# A nanobody against a Helicobacter DUF2018 protein

A leucine sits between two glutamates on a helix of this Helicobacter DUF2018 domain-containing protein, a greasy side chain in acidic surroundings. Our binder, a nanobody, starts out resting against it.

The target: MKQKIDDIELEELALEIIDMLGVALHFAGVKPENIQKAIDAYLEEIDTIDEDKPYGQKEMIEVIERLRTKKSFLFQ

The starting nanobody: EVQLVESGGGQVETGGSLRLSCQASGSISGIVLIAWFRQRPGKEREFVATIIRAIRSNTYGSSVKGRFTISRDNAKSTVYLQMNSLKPEDTAVYYCYARTLRGGSWGQGTQVTVSS

Here is the predicted structure of the unmutated complex.
Amino acid sequence: MKQKIDDIELEELALEIIDMLGVALHFAGVKPENIQKAIDAYLEEIDTIDEDKPYGQKEMIEVIERLRTKKSFLFQ
Amino acid sequence: EVQLVESGGGQVETGGSLRLSCQASGSISGIVLIAWFRQRPGKEREFVATIIRAIRSNTYGSSVKGRFTISRDNAKSTVYLQMNSLKPEDTAVYYCYARTLRGGSWGQGTQVTVSS
Repeated sequence: MKQKIDDIELEELALEIIDMLGVALHFAGVKPENIQKAIDAYLEEIDTIDEDKPYGQKEMIEVIERLRTKKSFLFQ
Repeated sequence: EVQLVESGGGQVETGGSLRLSCQASGSISGIVLIAWFRQRPGKEREFVATIIRAIRSNTYGSSVKGRFTISRDNAKSTVYLQMNSLKPEDTAVYYCYARTLRGGSWGQGTQVTVSS
């Protein structure tokens, strides 16, 4: 089965982003069995951030720190 | 399973505007991105626009950049495609696509017809 080049590239980018987020959460202290739950929690948390504000590395770190406080059961 | 329902298609004159809606329902947890694709007559499906939630980024295909805008309303679980300055070449069936951690899901499509 062949997909359009754009479909495949978009899916690959999404998977790479998920993997890197998982790596970041691992080093932030998320338990191995909770990585998927932590990714879900991250995605929910970013929806609470003002869309007018910038969203880069600093803001991503802040989100993960909020998870450590709000969802401490996910962490070691 | 995520279910996607598109709406807002129709017929419009060259230079006109339409706004498409894609409402997501079901197991919407873990959606990484939502995208619009289109299939023009006799052509393969092609990328139009996406919101990548994990990095809060929007990306557009080169043929629509500057004319189309993707946006979302989280309270309604809805993603929009605002299409301005429409051209006959934009005539297509437009599909909503959502990619989750488990795989992708497609909507049924909505027809957009741009007349001269």

Every structure and every change in binding here is computed, and none has been confirmed by measurement. Numbering runs sequentially along each chain, without an antibody scheme. That leucine is the target's L10. Swaps always name nanobody residues, and each candidate is built on the running best and compared with it.

## The CDR loops on the helical face

What do A54W in CDR2 and L101T in CDR3 do to complex formation? It is predicted to be disfavoured. Originally, A54's backbone hydrogen-bonds to target Y42, and L101 lies against target I18 and I39. The candidate has no reliable docked position. Tryptophan may be too bulky, but we cannot separate the swaps.

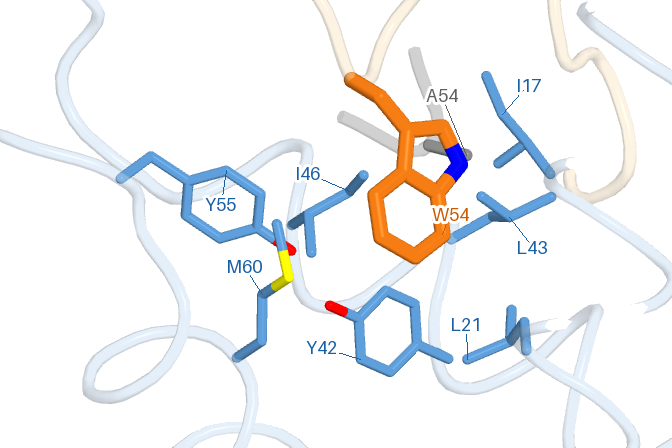
A54W near target Y42, L43 and M60, with the old side chain gray, the new one orange and target residues blue. The close-ups each come from a single predicted structure, whose polar contacts are dashed; the text counts only contacts that most of the models share.

Should L33F in CDR1 and I55Y in CDR2 go into affinity maturation? No; they are predicted to undermine binding badly. L33 rests on target L10 and I55 on target M60, and with aromatic rings at both positions the model finds no convincing placement. Crowding at either is plausible.

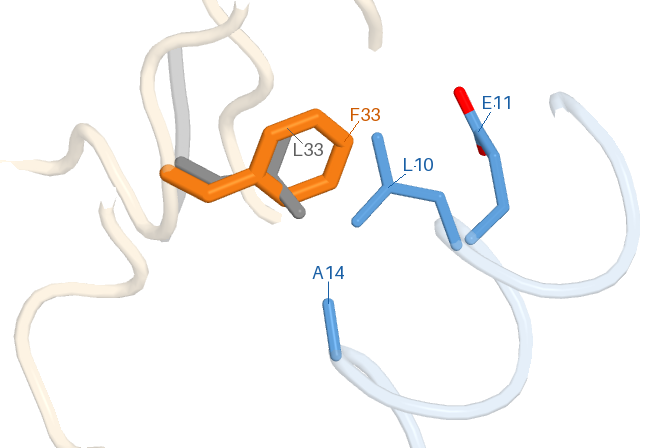
L33F near target L10, E11 and A14.

How would you describe the impact of G104K in CDR3? Positive, by prediction. Glycine makes no lasting contact, whereas lysine forms a salt bridge with target E11. Reaching an unused part of the surface probably helps, and this becomes the running best.

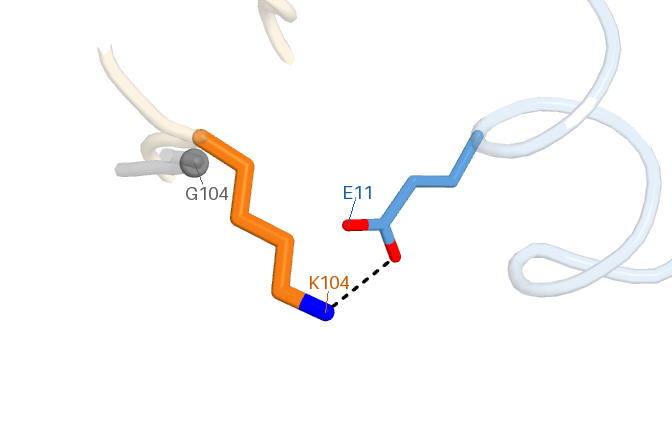
G104K beside target E11.

Which way does L33E move binding? Sharply downward, in the model. Leucine covers target L10 and A14; glutamate keeps only A14. Neighbouring contacts shift, and framework F37 loses target D6 and L10. A negative charge probably suits neither this nonpolar spot nor its acidic surroundings.

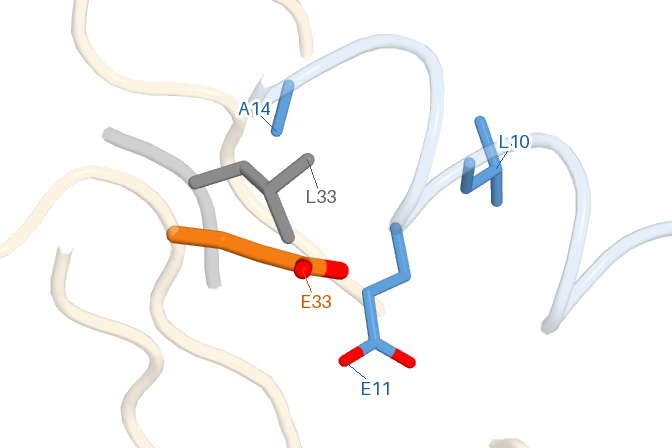
L33E near target L10, E11 and A14.

## The rim of the site and the adjoining pocket

Is S29P in CDR1 with T50S in CDR2 an upgrade? No, it is a predicted sideways move. Proline touches target E44 just as serine does, while position 50, stripped of a methyl group, only grazes target L10. Gains and losses elsewhere may cancel, and the running best stands.

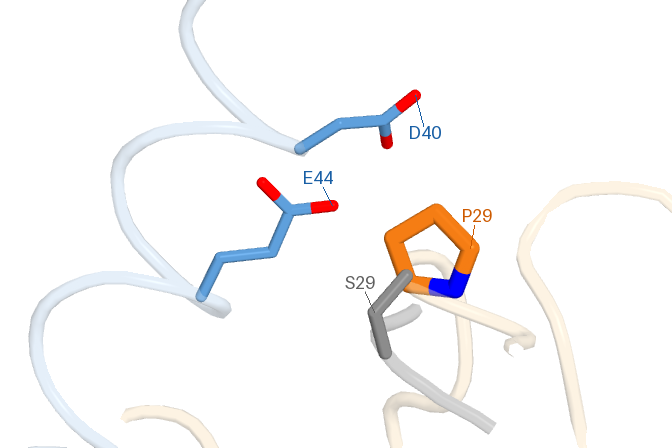
S29P near target D40 and E44.

What should we expect of L101F? Binding is likely impaired. The ring keeps target I18 but trades nonpolar I39 for polar Q36, perhaps a poorer partner for a large hydrophobic group.

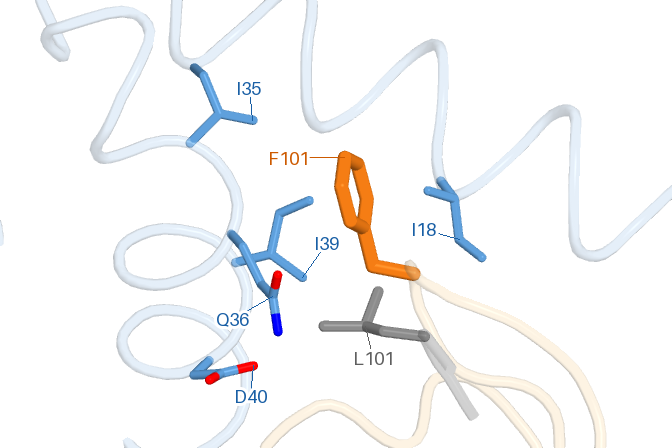
L101F among target I18, Q36, I39 and D40.

How do R53K in CDR2 and L101T affect complex formation? It is predicted to be favoured. Lysine preserves arginine's salt bridge to target D47 and hydrogen bond to the L43 backbone, and now nestles against L43, I46 and D47. Threonine gives up target I39, keeps I18 and hydrogen-bonds to Q36 and D40, a sensible match for a partly polar edge. Neither swap can claim the credit alone, and both join the running best.

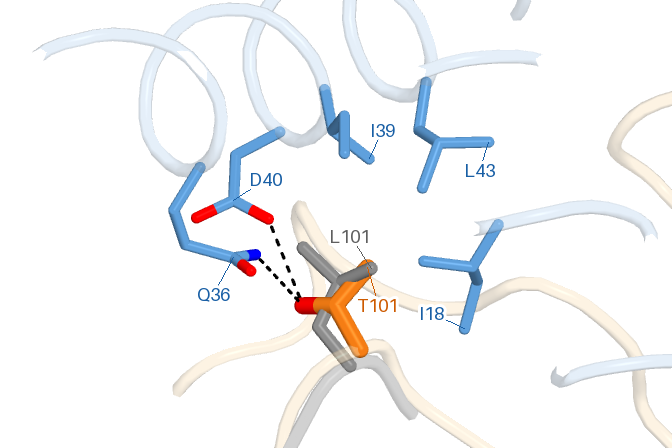
L101T among target I18, Q36, I39 and D40.

Does A54V belong in affinity maturation? No; it is predicted to weaken binding. Alanine only brushes a pocket lined by target I17, Y42, L43, I46, Y55 and M60. Valine presses on I17, Y42 and L43 and makes a backbone hydrogen bond to Y55. The added contact does not explain the loss, though the pocket may simply be tight.

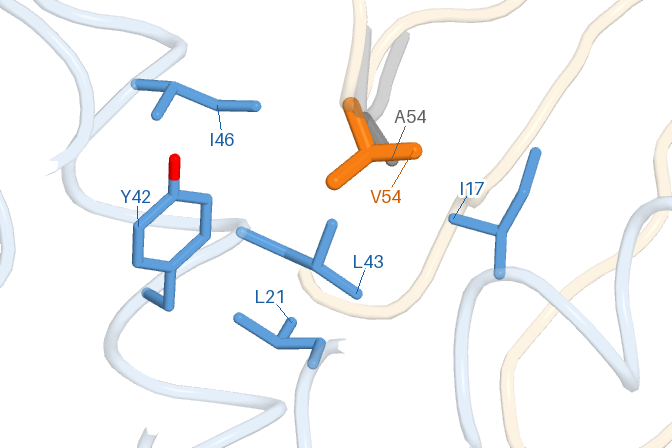
A54V near target I17, Y42 and L43.

What is the impact of R102F in CDR3? Negative, the prediction says. Arginine lies along target Q36 and forms a salt bridge with D40. Phenylalanine finds no stable partner, and its ring may be ill suited to this polar rim.

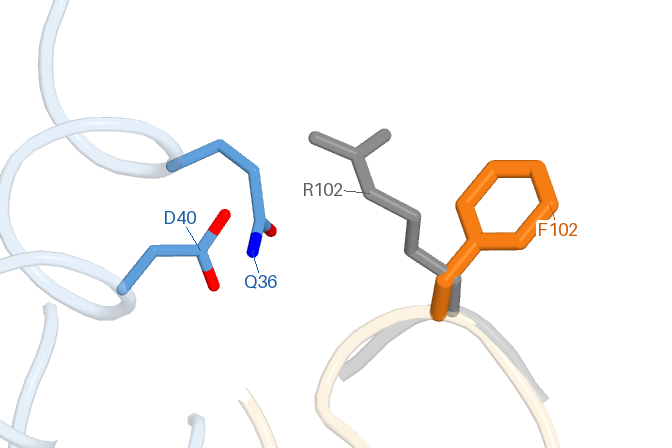
R102F near target Q36 and D40.

## The nonpolar patch and its borders

In which direction do L33M and A54V take binding? Downward, as computed. Position 33 leaves target L10 and A14 for E11, and framework F37 and F47 also lose L10, although other side chains move onto it. V54 leans on target A14, I17, I18 and L43. Since A54V fares worse by itself, methionine's share is unclear.

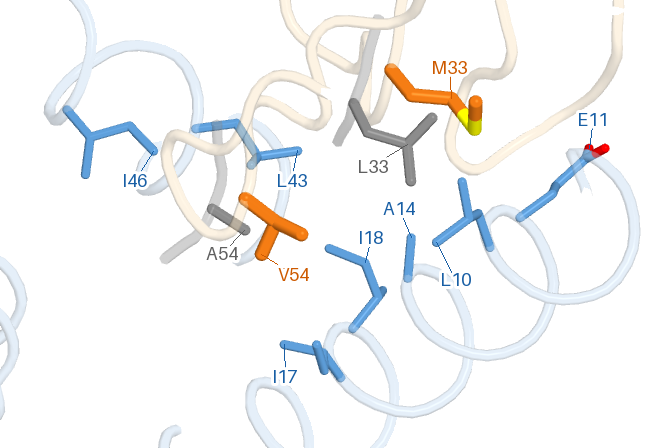
A54V and L33M with target L10, E11, A14, I17, I18 and L43.

Is I52T in CDR2 an upgrade? No, it is a predicted downgrade. Isoleucine skims target L13 and I17; threonine sits closer to I17, and its neighbours gain contacts, but R56 loses its hydrogen bond to the target's D50 backbone. That loss, or a hydroxyl in nonpolar surroundings, may be the cost.

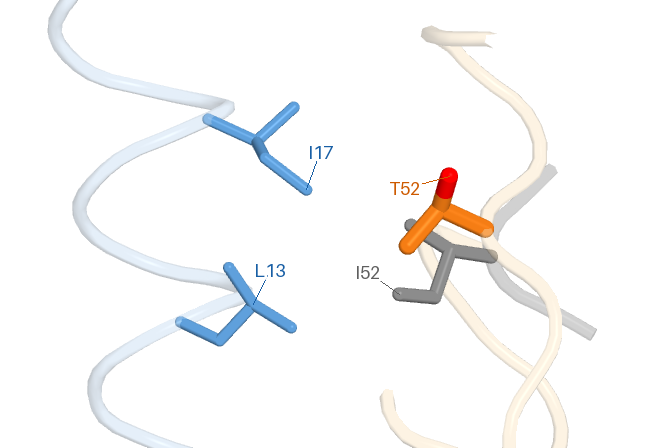
I52T near target L13 and I17.

What is the expected outcome of R99L in CDR3? Binding is likely poorer. Arginine lies across target E11, A14 and L15, with no salt bridge in the running best. Leucine keeps E11 and A14 but drops L15, a small change that offers no clear explanation.

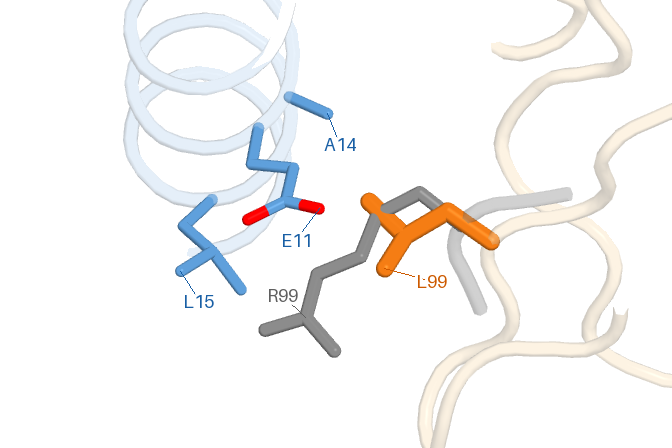
R99L near target E11, A14 and L15.

And what does R99V do to complex formation? It is predicted to be favoured. Valine touches the same target residues as leucine, E11 and A14, but its neighbours respond differently: V32 reaches target I17, Y97 hydrogen-bonds to the D7 backbone, and K104 settles against E11. A shorter side chain may let the surfaces close, and V99 enters the running best.

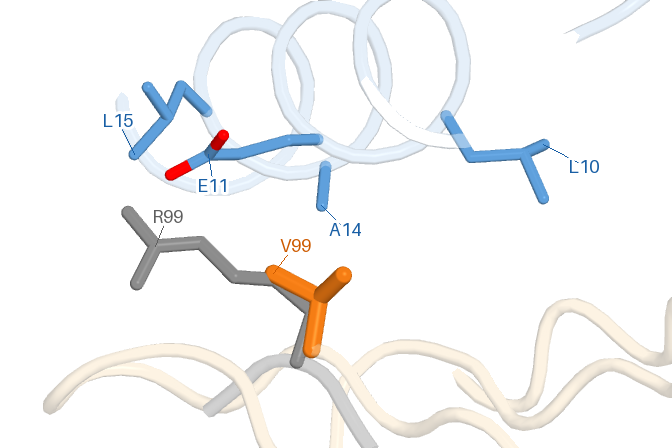
R99V near target L10, E11, A14 and L15.

Should A54I and R102L go forward to affinity maturation? No; together they are predicted to undermine binding. Isoleucine bears on target I17 and L43, which alanine only grazes, while leucine abandons the salt bridge to D40. V32 also loses target I17, and R56 its bond to the I49 backbone. This candidate alone cannot apportion the blame.

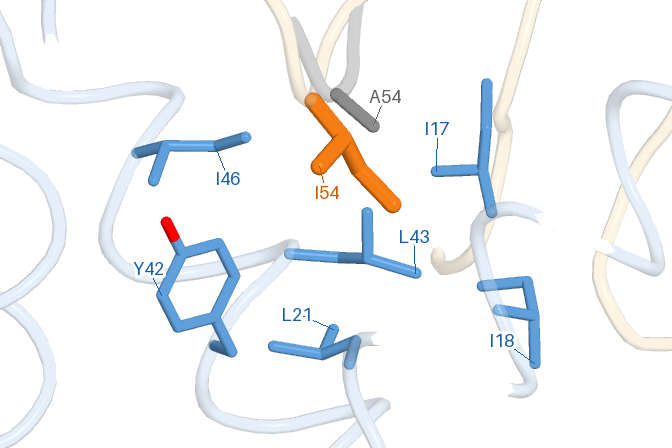
A54I near target I17, Y42, L43 and I46.

How would you rate V32M in CDR1? Most likely negative, by computation. Methionine keeps valine's contacts with target A14, I17 and I18 and extends to L43. However, L33 loses target A14, and framework N74 its hydrogen bond to E51, so the longer chain may push its neighbours out of place.

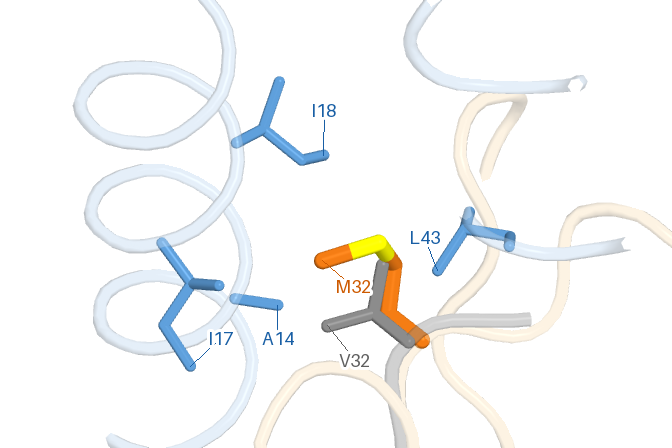
V32M among target A14, I17, I18 and L43.

## The acidic side chains of the helices

Which way does K104V shift binding? Neither way, as predicted. Valine loses the salt bridge to target E11 but still rests against that residue. At this stage, contact may matter more than charge. The running best keeps lysine.

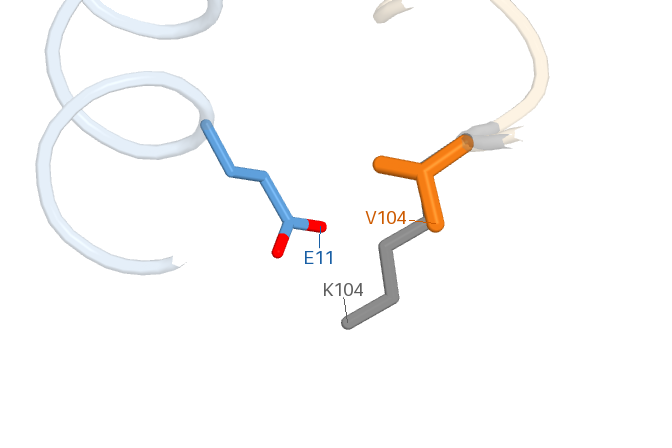
K104V beside target E11.

Is R102L alone an upgrade? No, the model calls it a sideways move, and arginine stays. Leucine has no lasting target contact, so the salt bridge to D40 seems dispensable here. This points to A54I as the liability in the earlier pair. It also suggests that R102F, tried on an earlier design, suffers from more than lost charge.

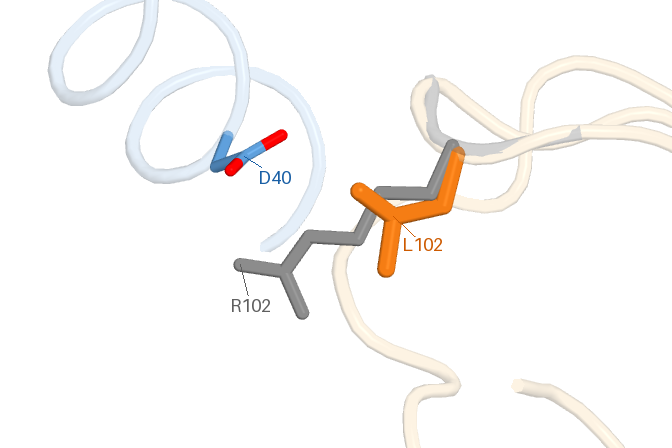
R102L near target D40.

What should we expect from Y97S in CDR3? Binding is likely impaired. Tyrosine covers target D7 and L10 and hydrogen-bonds to the D7 backbone; serine is too short to do either. K104 gains a salt bridge to D7, which apparently cannot replace the ring.

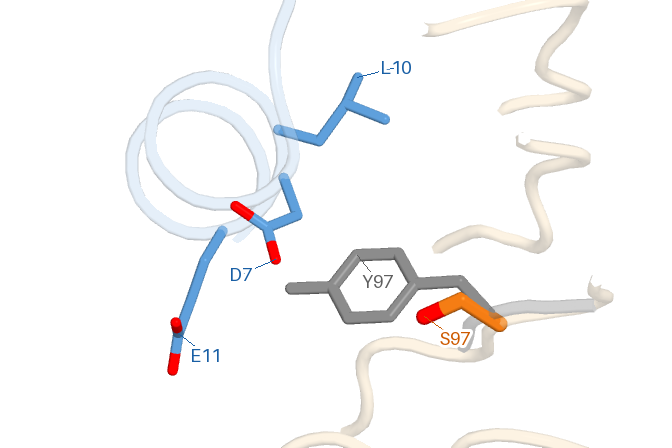
Y97S near target D7, L10 and E11.

How do G30K in CDR1 and R102L bear on complex formation? They are predicted to leave it about unchanged. Glycine hardly meets target D40 and L43, while lysine lies against D40 and supplies the salt bridge that position 102 gives up. As R102L alone is neutral, the new bridge seems to add little, and neither swap is kept.

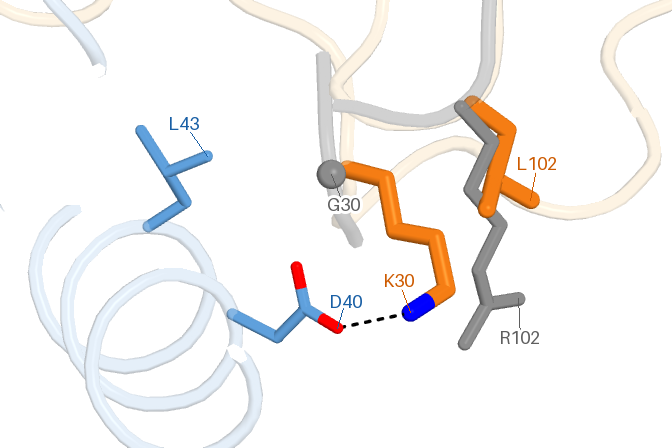
G30K and R102L near target D40 and L43.

## The whole interface

The best design carries R53K, R99V, L101T and G104K. It is predicted to bind far better than the starting nanobody, with a confidently modelled interface.

Its sequence: EVQLVESGGGQVETGGSLRLSCQASGSISGIVLIAWFRQRPGKEREFVATIIKAIRSNTYGSSVKGRFTISRDNAKSTVYLQMNSLKPEDTAVYYCYAVTTRGKSWGQGTQVTVSS

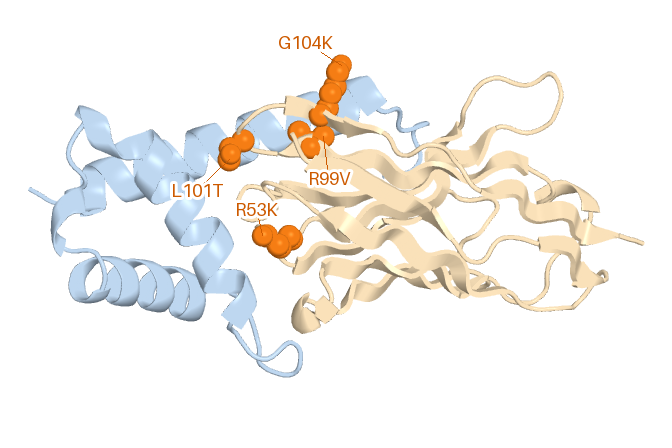
The final complex, with the target pale blue, the nanobody pale orange and side chains that differ from the start as orange spheres.

So what does this target want? The predictions favour close nonpolar cover of its L10, A14, I17 and I18. The nanobody supplies this through V32, L33 and a short valine at 99, supported by F37, F47 and T50, while Y97 offers both a ring and a hydrogen bond near target D7.

Around that core, they favour basic and polar groups: K53 and R72 facing target D47, R56 bonding to the loop at I49 and D50, and threonine at 101 between I18 and D40, though K53 and T101 succeed only as a tested pair. Position 104 seems to need a side chain that reaches target E11, charged or not, and a salt bridge to D40 looks optional.

The predictions argue against anything larger than alanine at 54, an acid at 33, threonine at 52, serine at 97, methionine at 32, leucine at 99 and phenylalanine at 101 or 102. On this surface, a side chain that leaves its neighbours well seated tends to fare better than one that merely touches more.